A histidine is the most distinctive feature of the target site: it sits on a helix between a lysine and an arginine on one side and a patch of aromatic and nonpolar side chains on the other. The target was the putative sensory box histidine kinase/response regulator from Lachnospiraceae, possibly only one domain of it, and the binder was a 94-residue helical minibinder.

Target sequence: MEFIDVLIKMEIDPQETIRRFCQNESLLKKYLLRFRDEATYPSLKKAIEEKDYKEIETCAHTLKGLSANLGMNNLSKRCAYIVDAVRNNTYDNLDEMFAKVEEEYDRLRECLKELE

Starting binder sequence: DEEDEAEIAELILDIFNYLGFMRELIRDIREYLEEARRRREEGGDEEEIREIVREAVNLFIILQDQFIAFLGALVRLPRRVRRAVRRRRRRRRQ

Structure prediction before any mutation:
């Protein structure tokens, strides 16, 4: 599968994101593959399990930024919902919101196997 | 108030995100430059060395963009704090 086809499957805008990485597909690929092992997602999962709301906000905000840098806009948006919920002190749906983050994160990791 | 606090918190977290990515980029730039130096010392292929340096240059361009955004956030932070203080004082007088 071609690199651009994998980006489309991941719902990453190829033109916008490759441009951000200096028209360098190899460089973008390096950072996409590094994202698999980035520690913020495990930290967010742990914070959710521990109901550490301040840590949840910090980790979700960090993952929002990291995913946005890579054009992973769906994941970034799902993380933003968690950030907004914590800031509004509305905790009842955090497990459900995290399940949606986890779903998209797992989907992206499966797509990234095509780049290995 | 809560909205002012949320705006300041968002800006602080953005600053930490910029710092984190910049640190990552700087580490990668150093690794590329060390690899280029090592290959040059070993008499390696000049075209391959040039490609490694080109990768470092591309990372430097991304780093510059992140640094500019970081500086922008640093400038906005004290302005946001000062505005929040003024709003709190105005509300107390009313």
């Amino acid at each position: 599968m071609e690199f651009i086809d994998v980006l489309i499957k991941m719902e990453i805008d190829p033109q916008e994101t490759i441009r951000r990485f200096c028209q360098n597909e190899s460089l973008l690929k390096k950072y996409l593959l590094r994202f698999r092992d980035e520690a913020t997602y495990p930290s967010l999962k742990k914070a959710i399990e521990e109901k550490d709301y301040k840590e949840i906000e910090t980790c979700a905000h960090t993952l929002k930024g990291l995913s946005a840098n890579l054009g992973m806009n769906n994941l970034s948006k799902r993380c933003a919902y968690i950030v907004d919920a914590v800031r509004n002190n509305t905790y009842d749906n955090l497990d459900e919101m995290f399940a949606k983050v986890e779903e998209e994160y797992d989907r992206l990791r499966e797509c990234l196997k095509e780049l290995e | 108030d809560e909205e002012d606090e949320a705006e300041i918190a968002e800006l602080i977290l953005d600053i930490f995100n910029y710092l984190g990515f910049m640190r990552e980029l700087i580490r990668d730039i150093r690794e590329y430059l060390e690899e280029a130096r090592r290959r040059r010392e070993e008499g390696g292929d000049e075209e391959e060395i040039r490609e490694i340096v080109r990768e470092a240059v591309n990372l430097f361009i991304i780093l510059q963009d992140q640094f500019i955004a970081f500086l922008g956030a640093l400038v906005r932070l004290p302005r946001r704090v000062r505005r929040a203080v003024r709003r709190r004082r105005r509300r107390r007088r009313q």

The histidine is target His61. In the starting model, the first binder helix ran past it: binder Glu10 hydrogen-bonded to His61 and formed salt bridges with target Lys64 and Arg87, binder Leu13 packed against His61, and binder Asp14 and Asn17 hydrogen-bonded to it. Further along, binder Phe21 and Glu24 lay against target Tyr31, while binder Glu24 and Asp28 paired with target Arg34. The second binder helix covered target Phe21, Cys22, Asn24 and Leu27. All structures and binding outcomes here are computed estimates, and only experiments could confirm them. Each candidate was built on the template, the best design so far, and replaced it only if it was predicted to bind better.

The first candidate carried E51Q, on the second binder helix. Glu51 had no steady contact with the target. The candidate was a better predicted binder and became the template. Gln51 made no steady contact either, so the interface does not explain the gain.

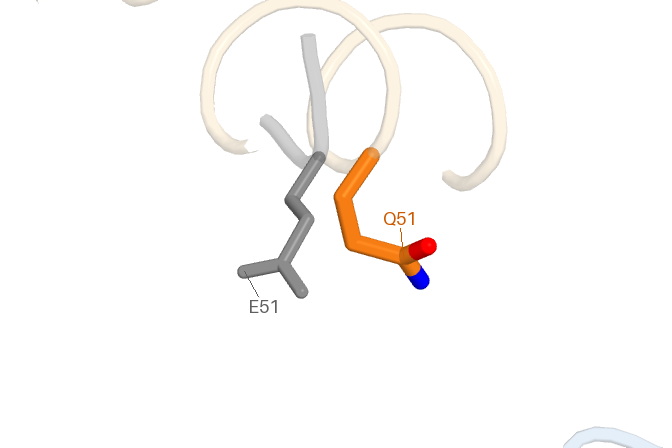
Close-up of E51Q, with the old side chain in gray and the new one in orange; target residues are blue in these views, but none lies close enough to be drawn here. Only one of the repeated predictions is pictured each time, with dashes for its possible hydrogen bonds; the text follows the consensus of the predictions, so the two can differ.

The next candidate combined E2I, F21L and I61L. Glu2, near the start of the first helix, had no steady contact; binder Phe21 packed on target Tyr31 and Asn69; Ile61, on the second helix, packed on target Cys22. This was a far poorer predicted binder, and the template stayed. The modelled complex was too uncertain for its contacts to be read. Loss of the aromatic ring at position 21 may have contributed, but the three mutations cannot be separated.

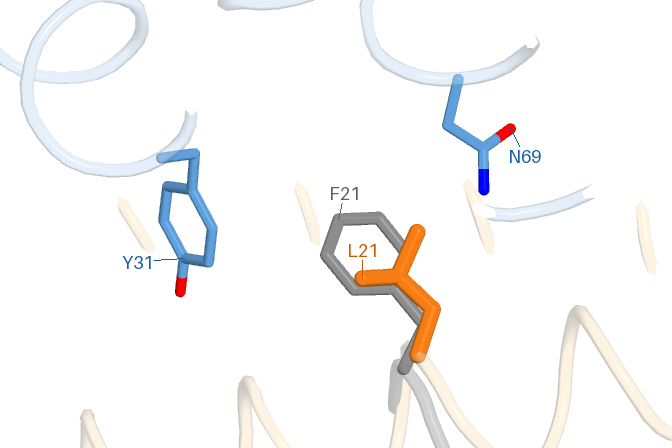
Close-up of F21L, with target Tyr31 and Asn69.

Y32P changed a residue toward the end of the first helix, where Tyr32 packed on target Leu27 and hydrogen-bonded to target Lys30. The candidate was a poorer predicted binder than the template, which was kept. Pro32 had no steady contact, and the hydrogen bond between binder Glu55 and target Asn24 disappeared as well. Proline fits poorly inside a helix, so the damage probably reached beyond the lost side chain.

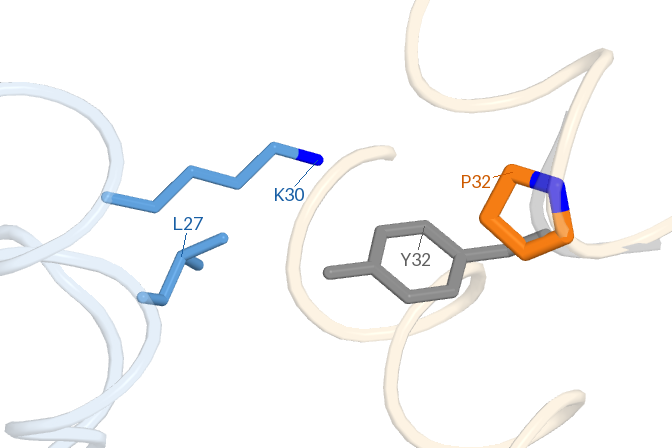
Close-up of Y32P, with target Leu27 and Lys30.

N58S was made on the second helix, where Asn58 packed on target Cys22 and Leu27. With this mutation the design became a better predicted binder, and it was carried forward as the template. Ser58 still packed on Cys22 and gained a hydrogen bond to target Asn24, though contact with Leu27 was lost. A small polar side chain probably suited this mixed spot better than the larger amide.

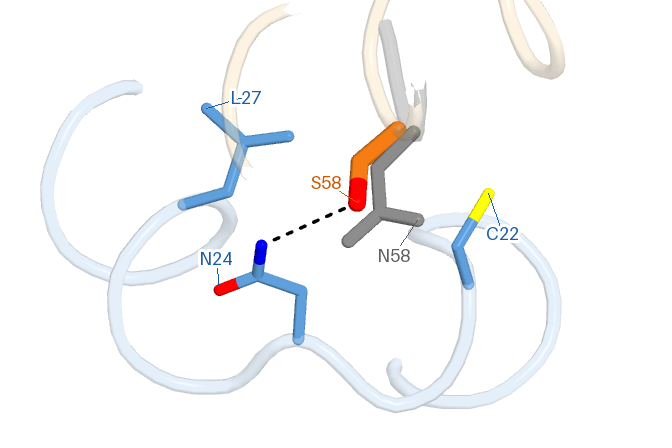
Close-up of N58S, with target Cys22, Asn24 and Leu27.

A9I, F21L and I61L were then tried together. Ala9 only grazed target Arg87, while binder Phe21 packed on target Tyr31 and Asn69, and Ile61 on target Cys22. The result was a far poorer predicted binder, so the template was unchanged. Again no reliable pose emerged. F21L and I61L had now appeared together twice with a large loss, which makes the pair suspect without showing which of them mattered.

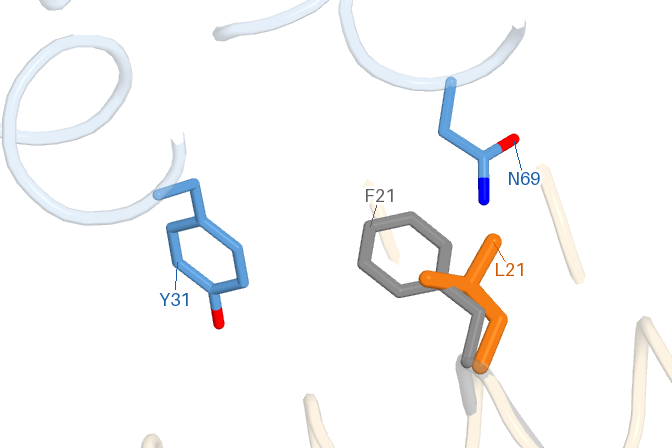
Close-up of F21L, laid onto the earlier design's pose, with target Tyr31 and Asn69.

Y32F removed only the hydroxyl of Tyr32, which in this template hydrogen-bonded to target Lys30. As a predicted binder the candidate was about equal to the template, which stayed in place. Phe32 packed on target Leu27 instead. The nonpolar contact may have offset the lost hydrogen bond.

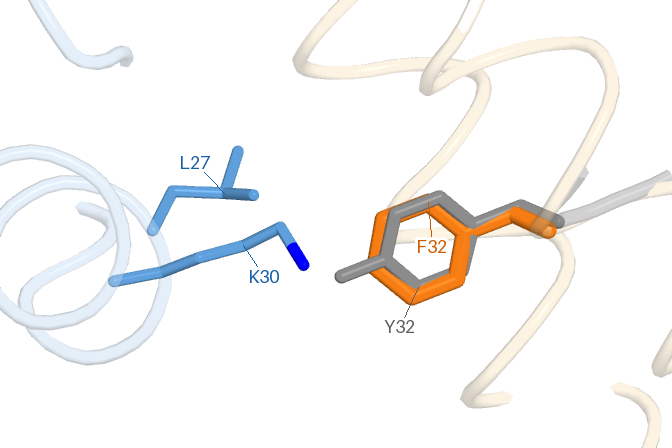
Close-up of Y32F, with target Leu27 and Lys30.

Another candidate joined A6N + A9S + E55D. Ala6 and Ala9, on the first helix, both just reached target Arg87, and Glu55, on the second, hydrogen-bonded to target Asn24. The trio was a better predicted binder and became the template. Asn6 now packed on Arg87, Ser9 made only slight contact with target Glu57 and Arg87, and Asp55 kept the hydrogen bond to Asn24; binder Tyr32 also came to pack on target Lys30. The fuller contact with Arg87 may have helped, but no single mutation can be credited.

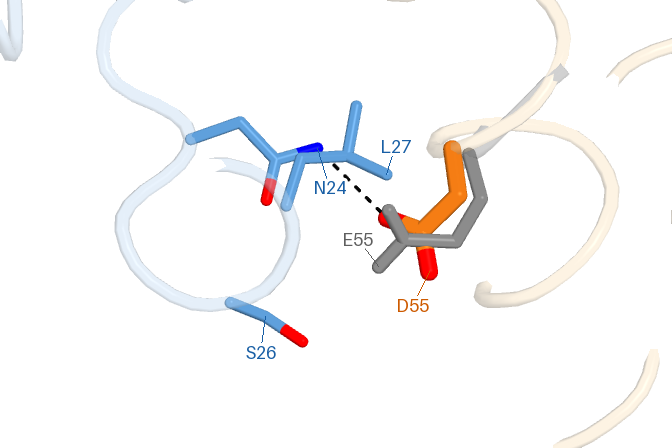
Close-up of E55D, with target Asn24, Ser26 and Leu27.

F16R replaced a first-helix residue that had no steady contact with the target. The candidate and the template were about equal as predicted binders, and the template was retained. Arg16 did not touch the target either, although binder Leu25 lost its packing on target Tyr31. Position 16 probably lies outside the interface, which would explain why so drastic a swap mattered little.

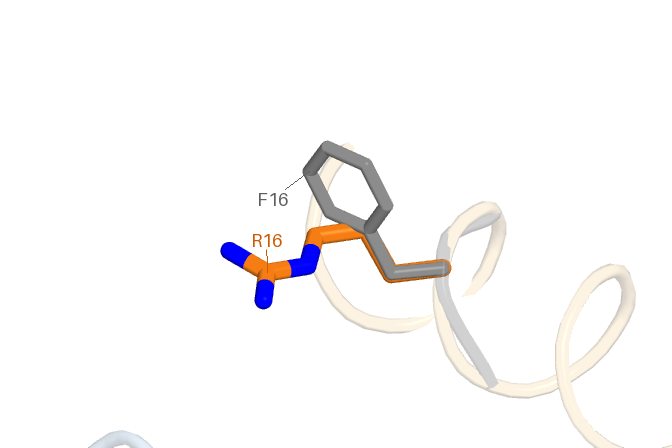
Close-up of F16R, with no target residue close enough to be drawn.

F21L, E24Q and D55E came next as a set. Binder Phe21 packed on target Tyr31 and Asn69, binder Glu24 packed on Tyr31 and formed a salt bridge with target Arg34, and Asp55 hydrogen-bonded to target Asn24. Together they gave a far poorer predicted binder, and the template was not replaced. The pose was again too uncertain to interpret. Glutamate had served at position 55 in earlier templates, so suspicion falls more on losing the ring at 21 or the charge at 24, which this set cannot tell apart.

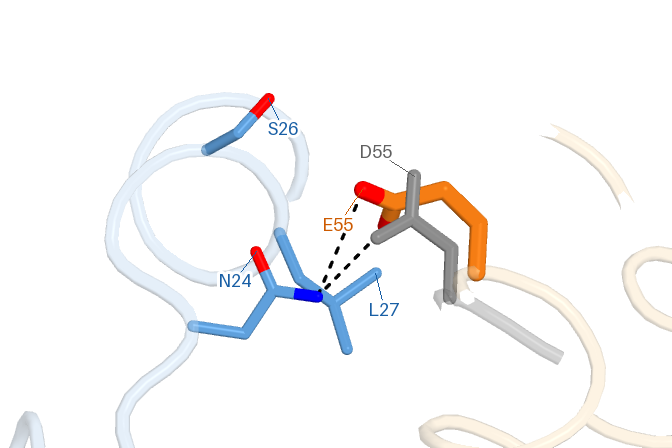
Close-up of D55E, with target Asn24, Ser26 and Leu27.

I52T altered a second-helix residue without steady target contact. Predicted binding was essentially unchanged, and the template remained. Thr52 also stayed clear of the target, consistent with a position that contributes little directly.

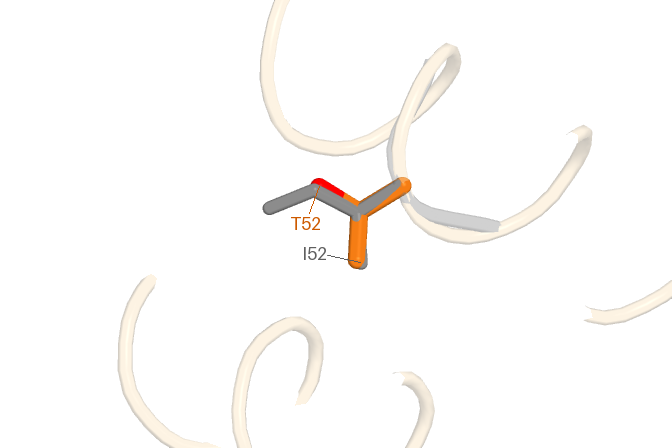
Close-up of I52T, with no target residue close enough to be drawn.

Y32A cut Tyr32 back to a methyl group, at a point where it both hydrogen-bonded to and packed on target Lys30. The candidate was neither a clearly better nor a clearly poorer predicted binder, so the template was kept. Ala32 had no steady contact. The tyrosine's contacts with Lys30 therefore seem to add little.

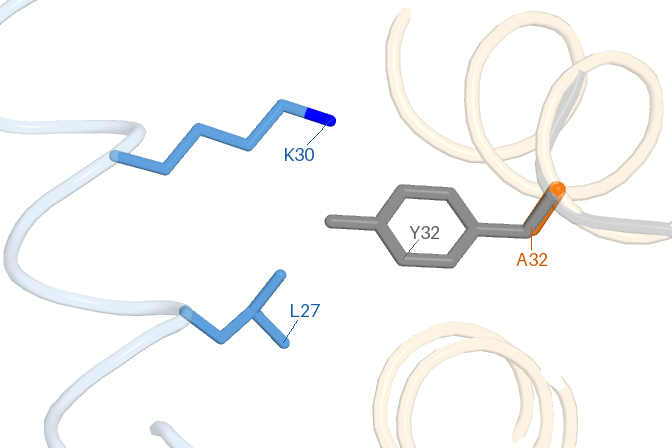
Close-up of Y32A, with target Leu27 and Lys30.

N6P, F21W and Y32D were combined on the first helix. Asn6 packed on target Arg87, binder Phe21 on target Tyr31 and Asn69, and Tyr32 contacted target Lys30. This was a poorer predicted binder, and the template held. Trp21 kept both of the phenylalanine's contacts, but Pro6 had none and Asp32 only grazed Lys30. Binder Glu10 lost its hydrogen bond to target His61 and binder Leu25 its packing on Tyr31, while binder Leu13 gained packing on target Glu57. Proline may have disturbed the start of the helix, though the mutations were not tested apart.

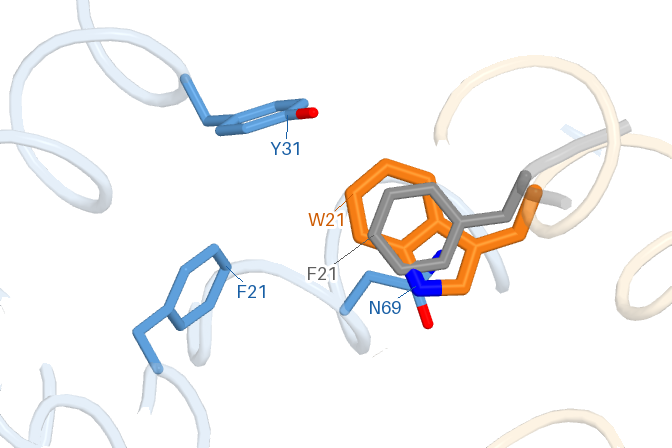
Close-up of F21W, with target Phe21, Tyr31 and Asn69.

Q64R, on the second helix, changed another residue with no steady contact. The candidate was about as good a predicted binder as the template, which was left as it was. Arg64 did not engage the target, so the added charge probably had nothing nearby to act on.

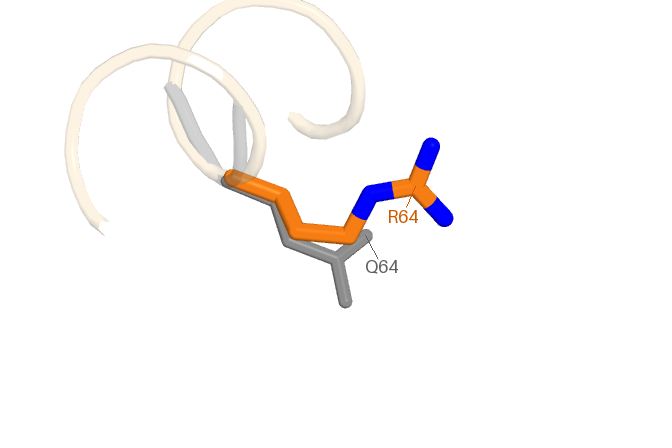
Close-up of Q64R, with no target residue close enough to be drawn.

I62W enlarged a second-helix side chain that packed on target Phe21. It made the design a far poorer predicted binder, and the template stood. Trp62 touched more of the target, namely Arg20, Phe21, Tyr31 and Asn69. Yet binder Phe21 and Glu24 lost their packing on Tyr31, and binder Tyr32 its packing on Lys30. The indole was probably too large for the space and displaced its neighbors.

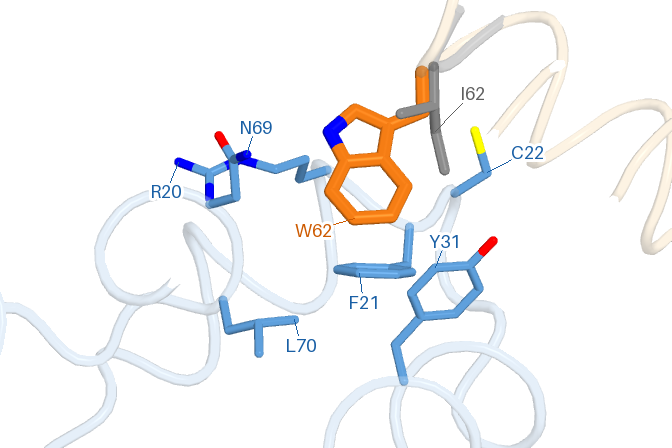
Close-up of I62W, with target Arg20, Phe21, Cys22, Tyr31, Asn69 and Leu70.

E2Q, I12T and I62L formed another set. Glu2 only grazed target Asn89, Ile12 had no steady contact, and Ile62 packed on target Phe21. The candidate matched the template closely as a predicted binder and did not displace it. Gln2 hydrogen-bonded to the backbone of target Arg87, Thr12 remained without contact, and Leu62 kept the packing on Phe21. Binder Asn6 gained a hydrogen bond to target Asn88, while binder Glu24 lost its packing on Tyr31. Leucine is close to isoleucine in size, which may be why the contact survived.

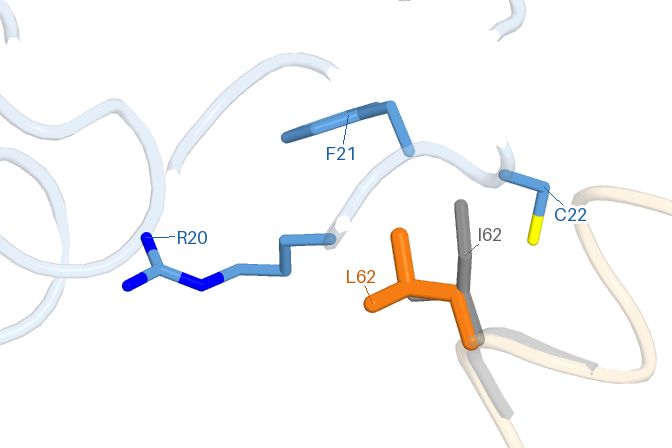
Close-up of I62L, with target Arg20, Phe21 and Cys22.

V85I added one methylene group near the end of the binder, at a residue without steady target contact. It made no appreciable difference to predicted binding, and the template was kept. Ile85 also made no steady contact, in keeping with a site away from the interface.

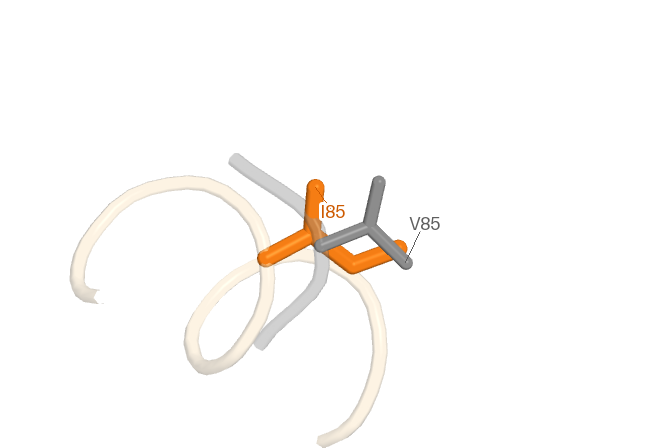
Close-up of V85I, with no target residue close enough to be drawn.

E10R reversed the charge of the first-helix residue that hydrogen-bonded to target His61 and formed salt bridges with target Lys64 and Arg87. The candidate was a poorer predicted binder, leaving the template in place. Arg10 only grazed His61 and target Asp84. Binder Asn6 gained a hydrogen bond to Asn88, but binder Glu24 lost its packing on Tyr31. Placing a positive charge beside Lys64 and Arg87 probably replaced attraction with repulsion.

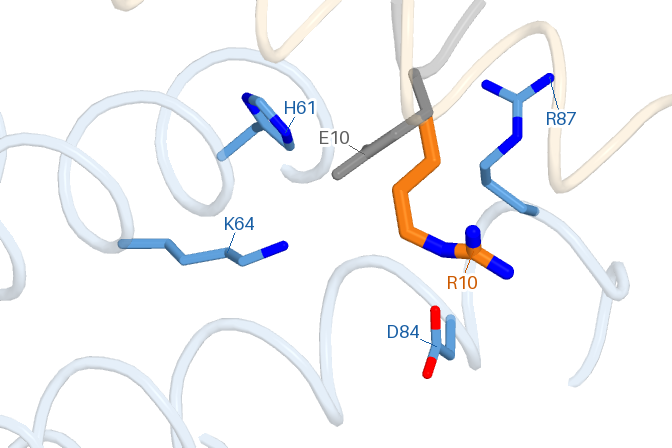
Close-up of E10R, with target His61, Lys64, Asp84 and Arg87.

The best design therefore carried A6N + A9S + E51Q + E55D + N58S, and was a far better predicted binder than the starting design.

Final binder sequence: DEEDENEISELILDIFNYLGFMRELIRDIREYLEEARRRREEGGDEEEIRQIVRDAVSLFIILQDQFIAFLGALVRLPRRVRRAVRRRRRRRRQ

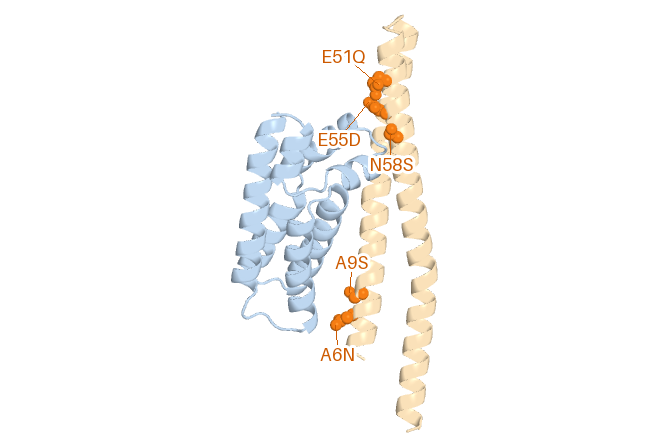
The whole final complex, with the target in pale blue, the binder in pale orange, and the side chains that differ from the start as orange spheres.

For this target, the predictions favor a negatively charged residue at binder position 10, facing Lys64 and Arg87; a positive charge there should be avoided. Leu13, Asp14 and Asn17 complete the contacts around His61, but were never varied. At position 21 an aromatic side chain looks preferable beside Tyr31 and Asn69: every set containing leucine fell far behind, though always with other mutations, and tryptophan kept the contacts within a set that was also poorer. Acidic residues at 24 and 28 suit Arg34, although 24 was changed only in combination and 28 not at all.

On the second helix, a small polar serine at 58 is favored beside Cys22 and Asn24, and either acid at 55 can reach Asn24. Position 62 calls for a mid-sized aliphatic side chain against target Phe21, not tryptophan. Position 32 tolerates phenylalanine or alanine, but proline is best avoided there. Asparagine at 6 may help by covering Arg87, though it was gained alongside two other mutations. Changes away from the interface mostly mattered little; E51Q was the exception, and its contacts do not say why.